# Fitting a minibinder to an SCP2 domain

A phenylalanine beside a proline offers a binder a broad, oily ledge on one helix of the target, an SCP2 domain-containing protein from Alicyclobacillaceae.

Target sequence: METIDARTIFAGMKTQFDPSAAKGVNAKIVYELSGHDASSWTLSVQDGALDVCEGRDDGRVQAIVRMSSDDFVKVAMGKANPMTLFMTGKLKIEGDPFLAQKFQSFFKKPDNI

Starting minibinder, 90 residues: SNHYFFFFLFGGRNRIEGVFLTVLTYLKQKIADKGPRREILRIKDAGLSDREKLERMIRVIERYRRRARSERERRAYQKILDFLRDVRNQ

Modelled complex:
């Protein structure tokens, strides 16, 4: 069983991005990952172009997702339920959750065929 | 094969689950009354189809919007309704 970290998951997001789904969209979201192997990630979409950068952006962001790095990896691997994490206080969303929800629609599922 | 799955917090795995998470997050942010959240959670856990869950959420939020005592709360409920109705129309 291979260990996957947050950096690998964010690299995969770049390859899963669908520019046509994000046409005309301007959005900036930060993931603040805590605990062991903590990191911050800024995801910016500007008119169909995605930028994923490690670190906290110094500008205005529309939403901040806060969770432990371990929980983030588990969710990305399908091993944890985001609703359970939310209900137990392990997943927190600050700012605009409607935008955070829409942001997820800009990414394709991996092709397994 | 080197397949890394990005799992979406708000809809990548289960669209209706993402809708519930969005609504519950916003209610927690904007509405002190825990009543709407409890009713939405009851719908989430019910043995209903996704369409029936969506329709029931709309009816619950409509009722709370009608009974809201402040314009701030009324606007918050309206934003949830706009979101839910948009999801229904997709």
């Amino acid at each position: 069983m291979e260990t996957i970290d947050a950096r690998t998951i964010f690299a995969g997001m770049k390859t899963q991005f669908d520019p046509s789904a994000a046409k005309g969209v301007n959005a900036k979201i930060v993931y603040e990952l805590s605990g062991h192997d903590a990191s911050s990630w800024t995801l910016s979409v500007q008119d169909g172009a995605l930028d994923v950068c490690e670190g906290r952006d110094d500008g205005r962001v529309q939403a901040i997702v806060r969770m432990s790095s371990d929980d983030f990896v588990k969710v990305a691997m399908g091993k944890a339920n985001p609703m359970t994490l939310f209900m137990t206080g392990k997943l927190k969303i600050e700012g605009d959750p409607f935008l955070a929800q829409k942001f997820q629609s800009f990414f394709k599922k991996p092709d397994n065929i | 094969s080197n397949h890394y799955f990005f799992f979406f917090l708000f809809g990548g795995r289960n669209r209706i689950e993402g809708v519930f998470l969005t609504v519950l997050t916003y209610l927690k942010q904007k509405i002190a009354d825990k009543g709407p959240r409890r009713e939405i959670l009851r719908i989430k856990d019910a043995g209903l189809s996704d369409r029936e869950k969506l329709e029931r959420m709309i009816r619950v939020i409509e009722r709370y919007r009608r009974r809201a005592r402040s314009e701030r709360e009324r606007r918050a409920y309206q934003k949830i309704l706009d979101f839910l109705r948009d999801v229904r129309n997709q």

That ledge, target F98, meets binder T22 and Y26 from helix 1 and K79 and F83 from helix 4. The binder's helix 2 covers target M83 and M87, while its N-terminal loop reaches other nonpolar patches. All structures here are computed, and every binding outcome is a prediction from a modeled interface, not a measurement.

## Candidate 1

What does F7Y/R13Y/F20I/Y26I do to the starting design?

Prediction: Predicted affinity falls. Two previously unengaged loop positions find partners, Y7 against target K109 and P110, and Y13 against target G78. In helix 1, I20 settles onto target M83, and I26 keeps the tyrosine's partners, target P97 and F98. The added contacts do not explain the decline, and the start remains the running best.

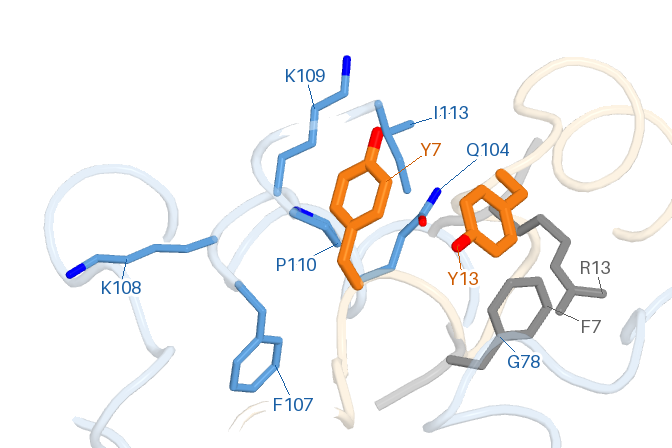
F7Y and R13Y near target G78, K109 and P110, with the old binder laid onto the new pose, old side chains gray, new ones orange and target residues blue. Only one of the repeated predictions is pictured each time, with dashes for its possible hydrogen bonds; the text follows the consensus of the predictions, so the two can differ.

## Candidate 2

How does F7M/F8V/E17A/L41E fare?

Prediction: This candidate is predicted to bind more weakly. Binder positions 7, 8 and 17 make little contact before or after. In helix 2, E41 still lies against target M87, plausibly a poor neighbor for a charge. Binder L24 also loses target M83.

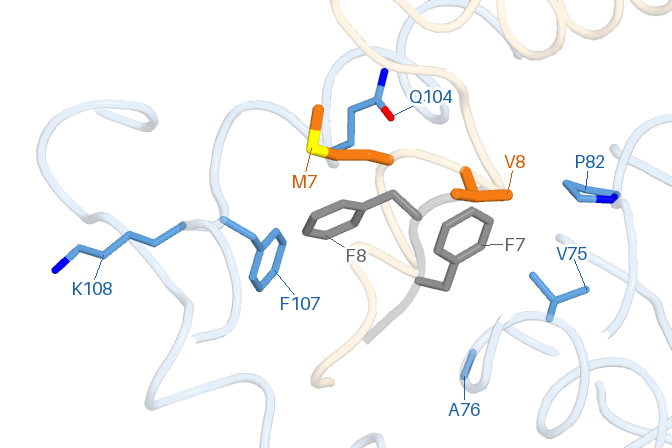
F8V and F7M with target V75, P82 and Q104.

## Candidate 3

What follows from H3L/F5M in the loop?

Prediction: Predicted affinity is essentially unchanged, so the mutations are not kept. Both positions trade one glancing contact for another, with L3 near target A76 and M5 near target I9, V75 and A76. Binder F6 gains target F103 without evident benefit.

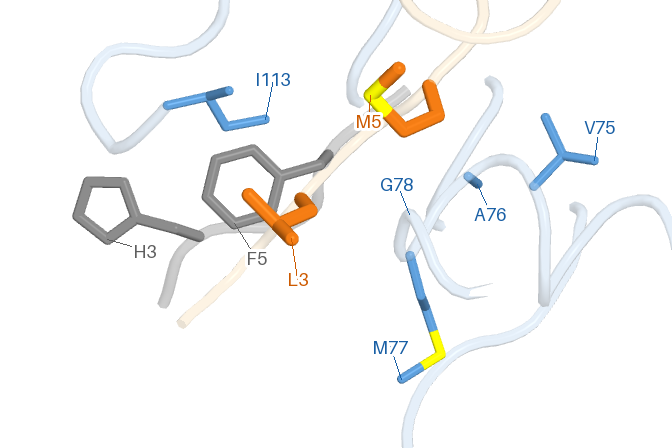
F5M and H3L near target V75, A76 and M77, with the old binder overlaid on the new pose.

## Candidate 4

How does F5W/Y26M compare with the running best?

Prediction: The pair is predicted to impair binding. Where F5 only grazed the surface, W5 rests on target K109 and P110, and binder F6 gains target F107. M26 still meets target P97 and F98, though a flexible chain may fit those rings less well than tyrosine.

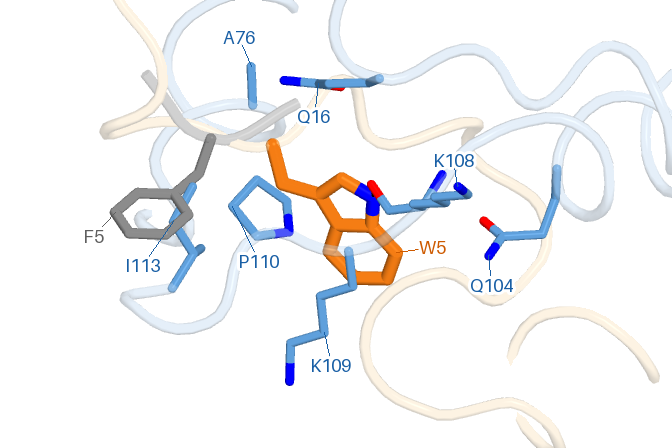
F5W with target K108, K109 and P110.

## Candidate 5

What happens with L21V/L41S?

Prediction: Predicted affinity falls sharply. L21 in helix 1 originally covers target F86, and L41 covers target M87. The variant cannot be placed reliably, so its contacts are unknown, but shortening both leucines probably removes useful hydrophobic packing.

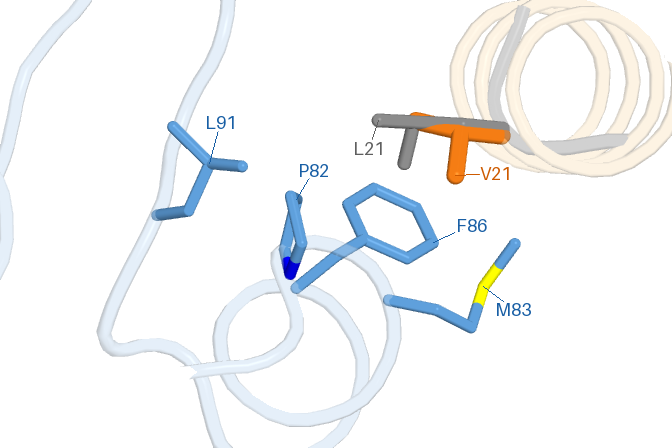
L21V, laid onto the earlier design's pose, near target M83 and F86.

## Candidate 6

What about Q29V/F83K?

Prediction: The design is predicted to bind far more weakly. Before the change, Q29 in helix 1 hydrogen-bonds to the backbone of target I93 and G95, and binder F83 lies against target F98 and Q101. No dependable pose emerges afterward. Valine's side chain cannot make those bonds, and lysine replaces a ring with a charge, so either could be costly.

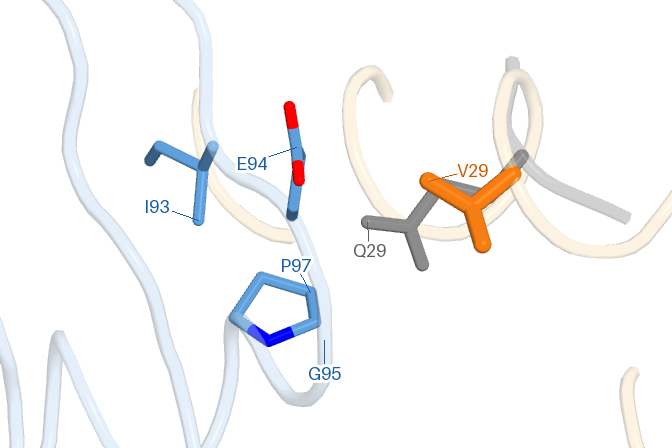
Q29V beside target I93, E94 and G95.

## Candidate 7

Where does E17L/Q29L lead?

Prediction: Predicted affinity decreases. L17 sits against target M83, which the glutamate only brushed, and the binder's loop gains packing on target I9, L43 and F107. However, L29 loses the hydrogen bonds to target I93 and G95, suggesting that extra nonpolar contact does not replace them.

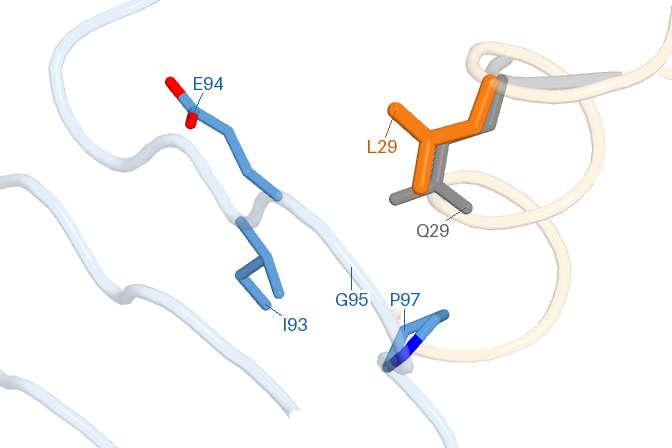
Q29L with target I93, G95 and P97.

## Candidate 8

What is the effect of T22M/K44I?

Prediction: These mutations are predicted to impair binding. M22 keeps the threonine's partners, target P97, F98 and Q101, and adds I93. In helix 2, I44 meets target M83 as the lysine did, while binder K79 gains a salt bridge to target D96. These contacts leave the decline unexplained.

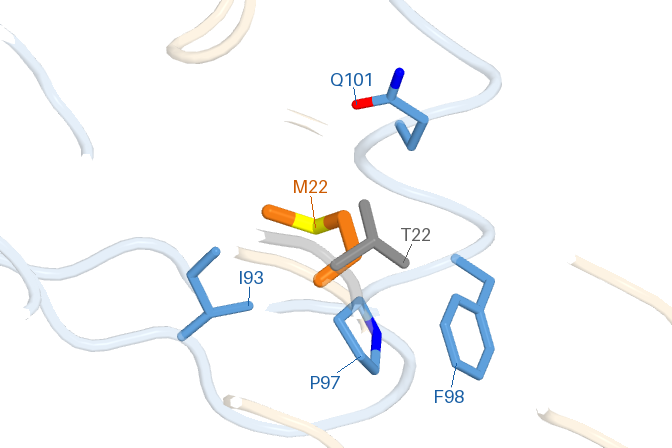
T22M among target I93, P97, F98 and Q101.

## Candidate 9

How does the design respond to F7W/F83I?

Prediction: Its predicted affinity falls. W7, unlike the unengaged phenylalanine, spreads across target K108, K109, P110 and I113. I83 keeps target F98 but loses Q101, and binder L24 loses target M83. Those losses from the helices may outweigh the loop's gains.

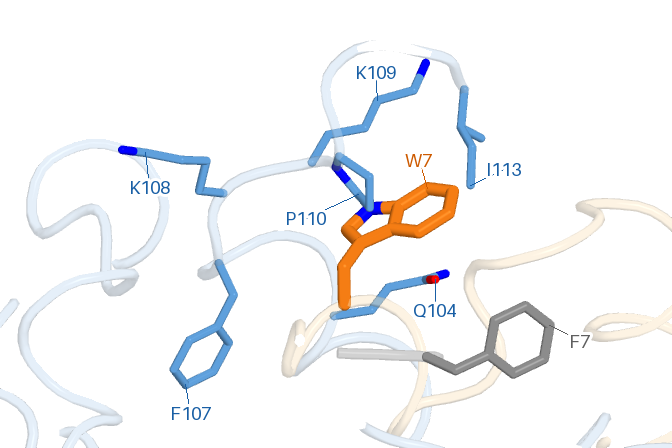
F7W near target K108, K109, P110 and I113, with the old binder superimposed on the new pose.

## Candidate 10

What comes of Y26W/Q29Y/K79R/I80M?

Prediction: Predicted affinity decreases steeply. W26 stays on target P97 and F98, M80 closes onto that same F98, and R79 adds a salt bridge to target D96. Y29, however, only skims target I93 and E94. Losing the glutamine's hydrogen bonds is a likely contributor, though it is not tested alone.

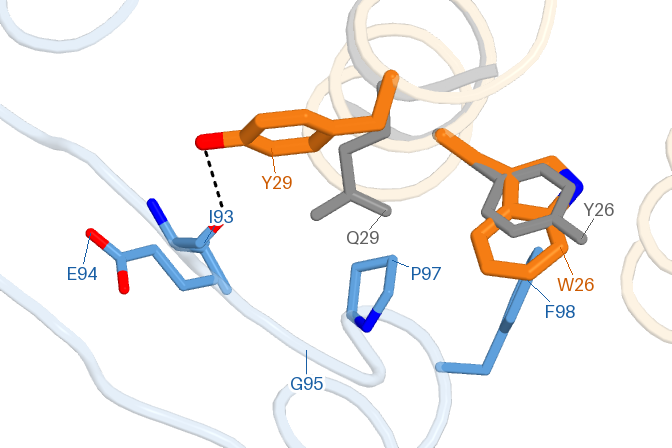
Y26W and Q29Y with target I93, G95, P97 and F98.

## Candidate 11

How does R13Q/T22G/L24W/K44V perform?

Prediction: It is predicted to bind more weakly. G22 gives up the threonine's close packing, and glycine may also loosen helix 1. W24 keeps target F86 but loses M83, which binder V44 still contacts, and Q13 merely brushes target G78. Binder Q29 also loses its bond to target I93.

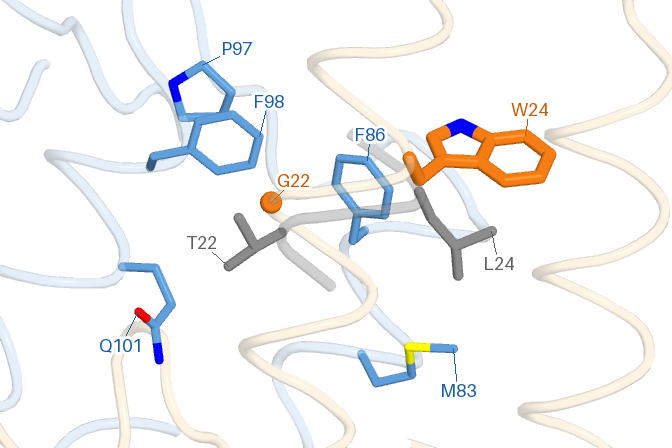
T22G and L24W near target M83, F86, P97 and F98.

## Candidate 12

What does L9V/K44F do?

Prediction: Predicted affinity rises, and this candidate replaces the start as the running best. Binder position 9 moves from target V75 and P82 to Y31. F44 takes over the lysine's contact with target M83, and aromatic rings generally pair well with methionine. Either mutation could supply the gain.

In this model the loop also sits differently, with binder F7 on target I9, M13 and F72, and binder F6 on target F107, K109 and P110.

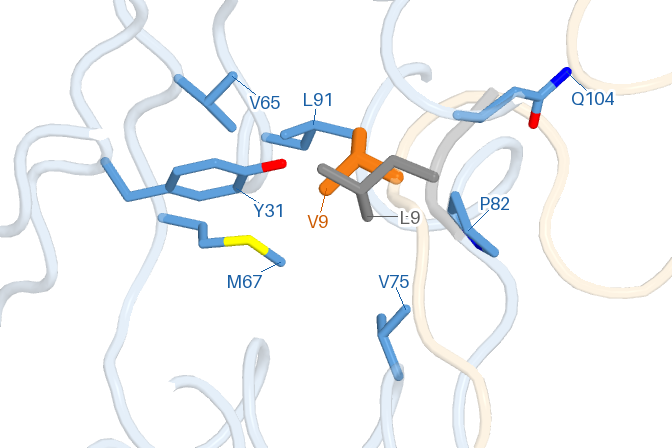
L9V with target Y31, V75 and P82.

## Candidate 13

How does F7I/K79Y affect the new running best?

Prediction: The pair is predicted to impair binding and is dropped. I7 leaves target I9, M13 and F72 for A76, while Y79 loses the lysine's hold on target F98. A new hydrogen bond from binder E17 to target N81 apparently does not compensate.

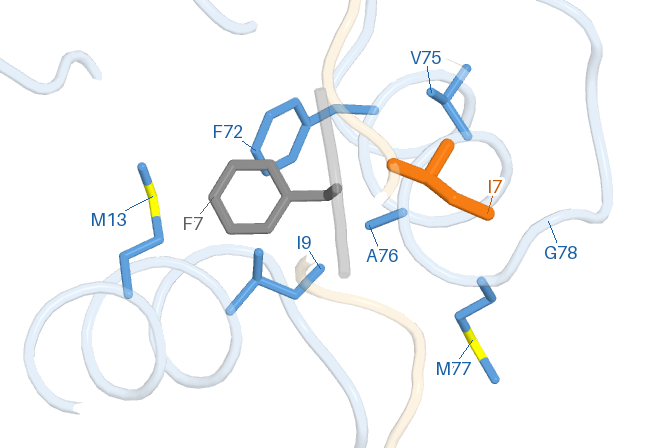
F7I with target I9, M13, F72 and A76.

## Candidate 14

What results from F6L/F8L/V9N/L24M?

Prediction: Predicted affinity holds about level, and the running best stands. The pose shifts: L6 makes only light contact, L8 stays peripheral, and N9 swaps target Y31 for Q104. Binder F10 loses target I93, A100 and Q101. M24 adds target M87 to M83 and F86, perhaps offsetting the losses.

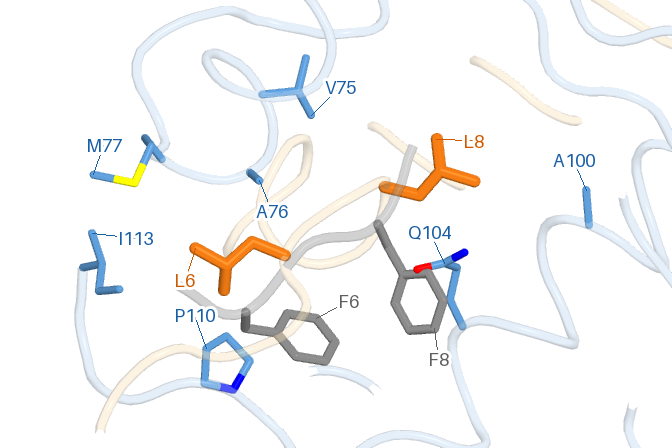
F6L and F8L near target A76, A100, Q104 and P110.

## Candidate 15

Where does E17G/L24I/Y26F/F44L leave the design?

Prediction: Predicted affinity decreases, so none of these is kept. I24 retains target F86 but loses M83, which binder L44 now meets without a ring and G17 only grazes. F26 preserves the tyrosine's partners. Thinner coverage of target M83 is one possible cause.

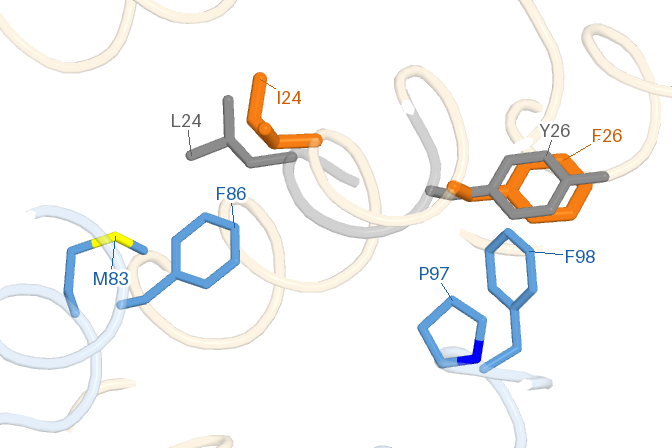
Y26F and L24I with target M83, F86, P97 and F98.

## Candidate 16

How does F7Y/F8L/T25I/K79R fare?

Prediction: It is predicted to bind more tightly and becomes the running best. Where F8 hardly engaged, L8 nestles among target Y31, F103, Q104 and F107, with backbone hydrogen bonds to Y31 and Q104. Y7 moves from target I9, M13 and F72 to V75 and A76, and binder V9 gains target P82.

In the helices, the more hydrophobic I25 adds target F86 to I93 and P97, while R79 stays on target F98. F7Y, F8L and K79R each appeared earlier in candidates that brought no gain, so T25I or the new context may matter.

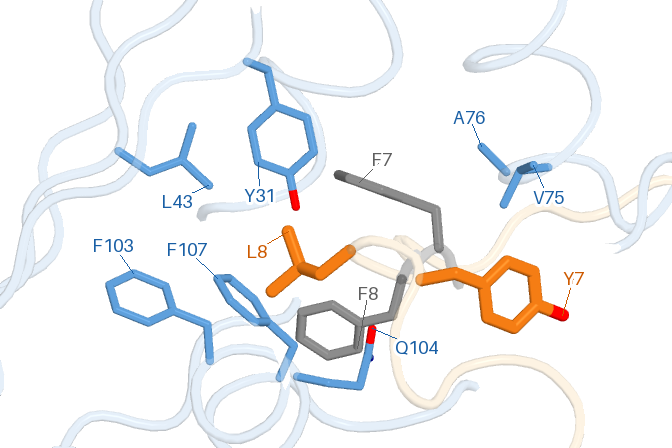
F8L and F7Y with target Y31, V75, A76, F103 and Q104.

## What does this target want from a binder?

Candidate 16 is the overall best. It carries F7Y/F8L/L9V/T25I/K44F/K79R and is predicted to bind far more tightly than the start, with a confidently modeled interface.

Final sequence: SNHYFFYLVFGGRNRIEGVFLTVLIYLKQKIADKGPRREILRIFDAGLSDREKLERMIRVIERYRRRARSERERRAYQRILDFLRDVRNQ

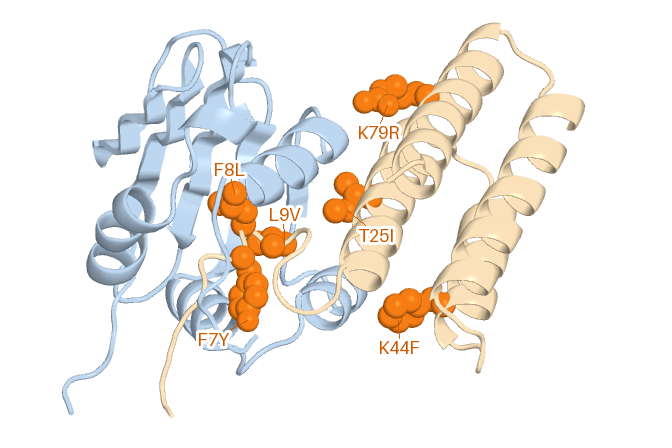
The whole final complex, with the target pale blue, the binder pale orange and side chains that differ from the start as orange spheres.

The predictions favor a broad hydrophobic face with a polar anchor, although mutations always came in groups, so each preference is an inference. Binder L21, L24, I25, L41 and aromatic F44 supply nonpolar cover for target M83, F86 and M87. Around target F98, the favored binder residues are compact T22, aromatic Y26 and F83, and a long lysine or arginine at 79. Binder Q29 provides the anchor, an amide bonded to the target's backbone.

In the loop, the models favor nonpolar side chains that fit together: F6 against target I9, F10, M13, L43 and F72, L8 against target Y31 and F103, V9 against target M67, P82 and L91, and binder F10 against target I93 and A100.

The predictions argue against replacing binder Q29 or Y26, making position 41 polar, removing the ring at 83, or adding bulk simply to touch more of the target.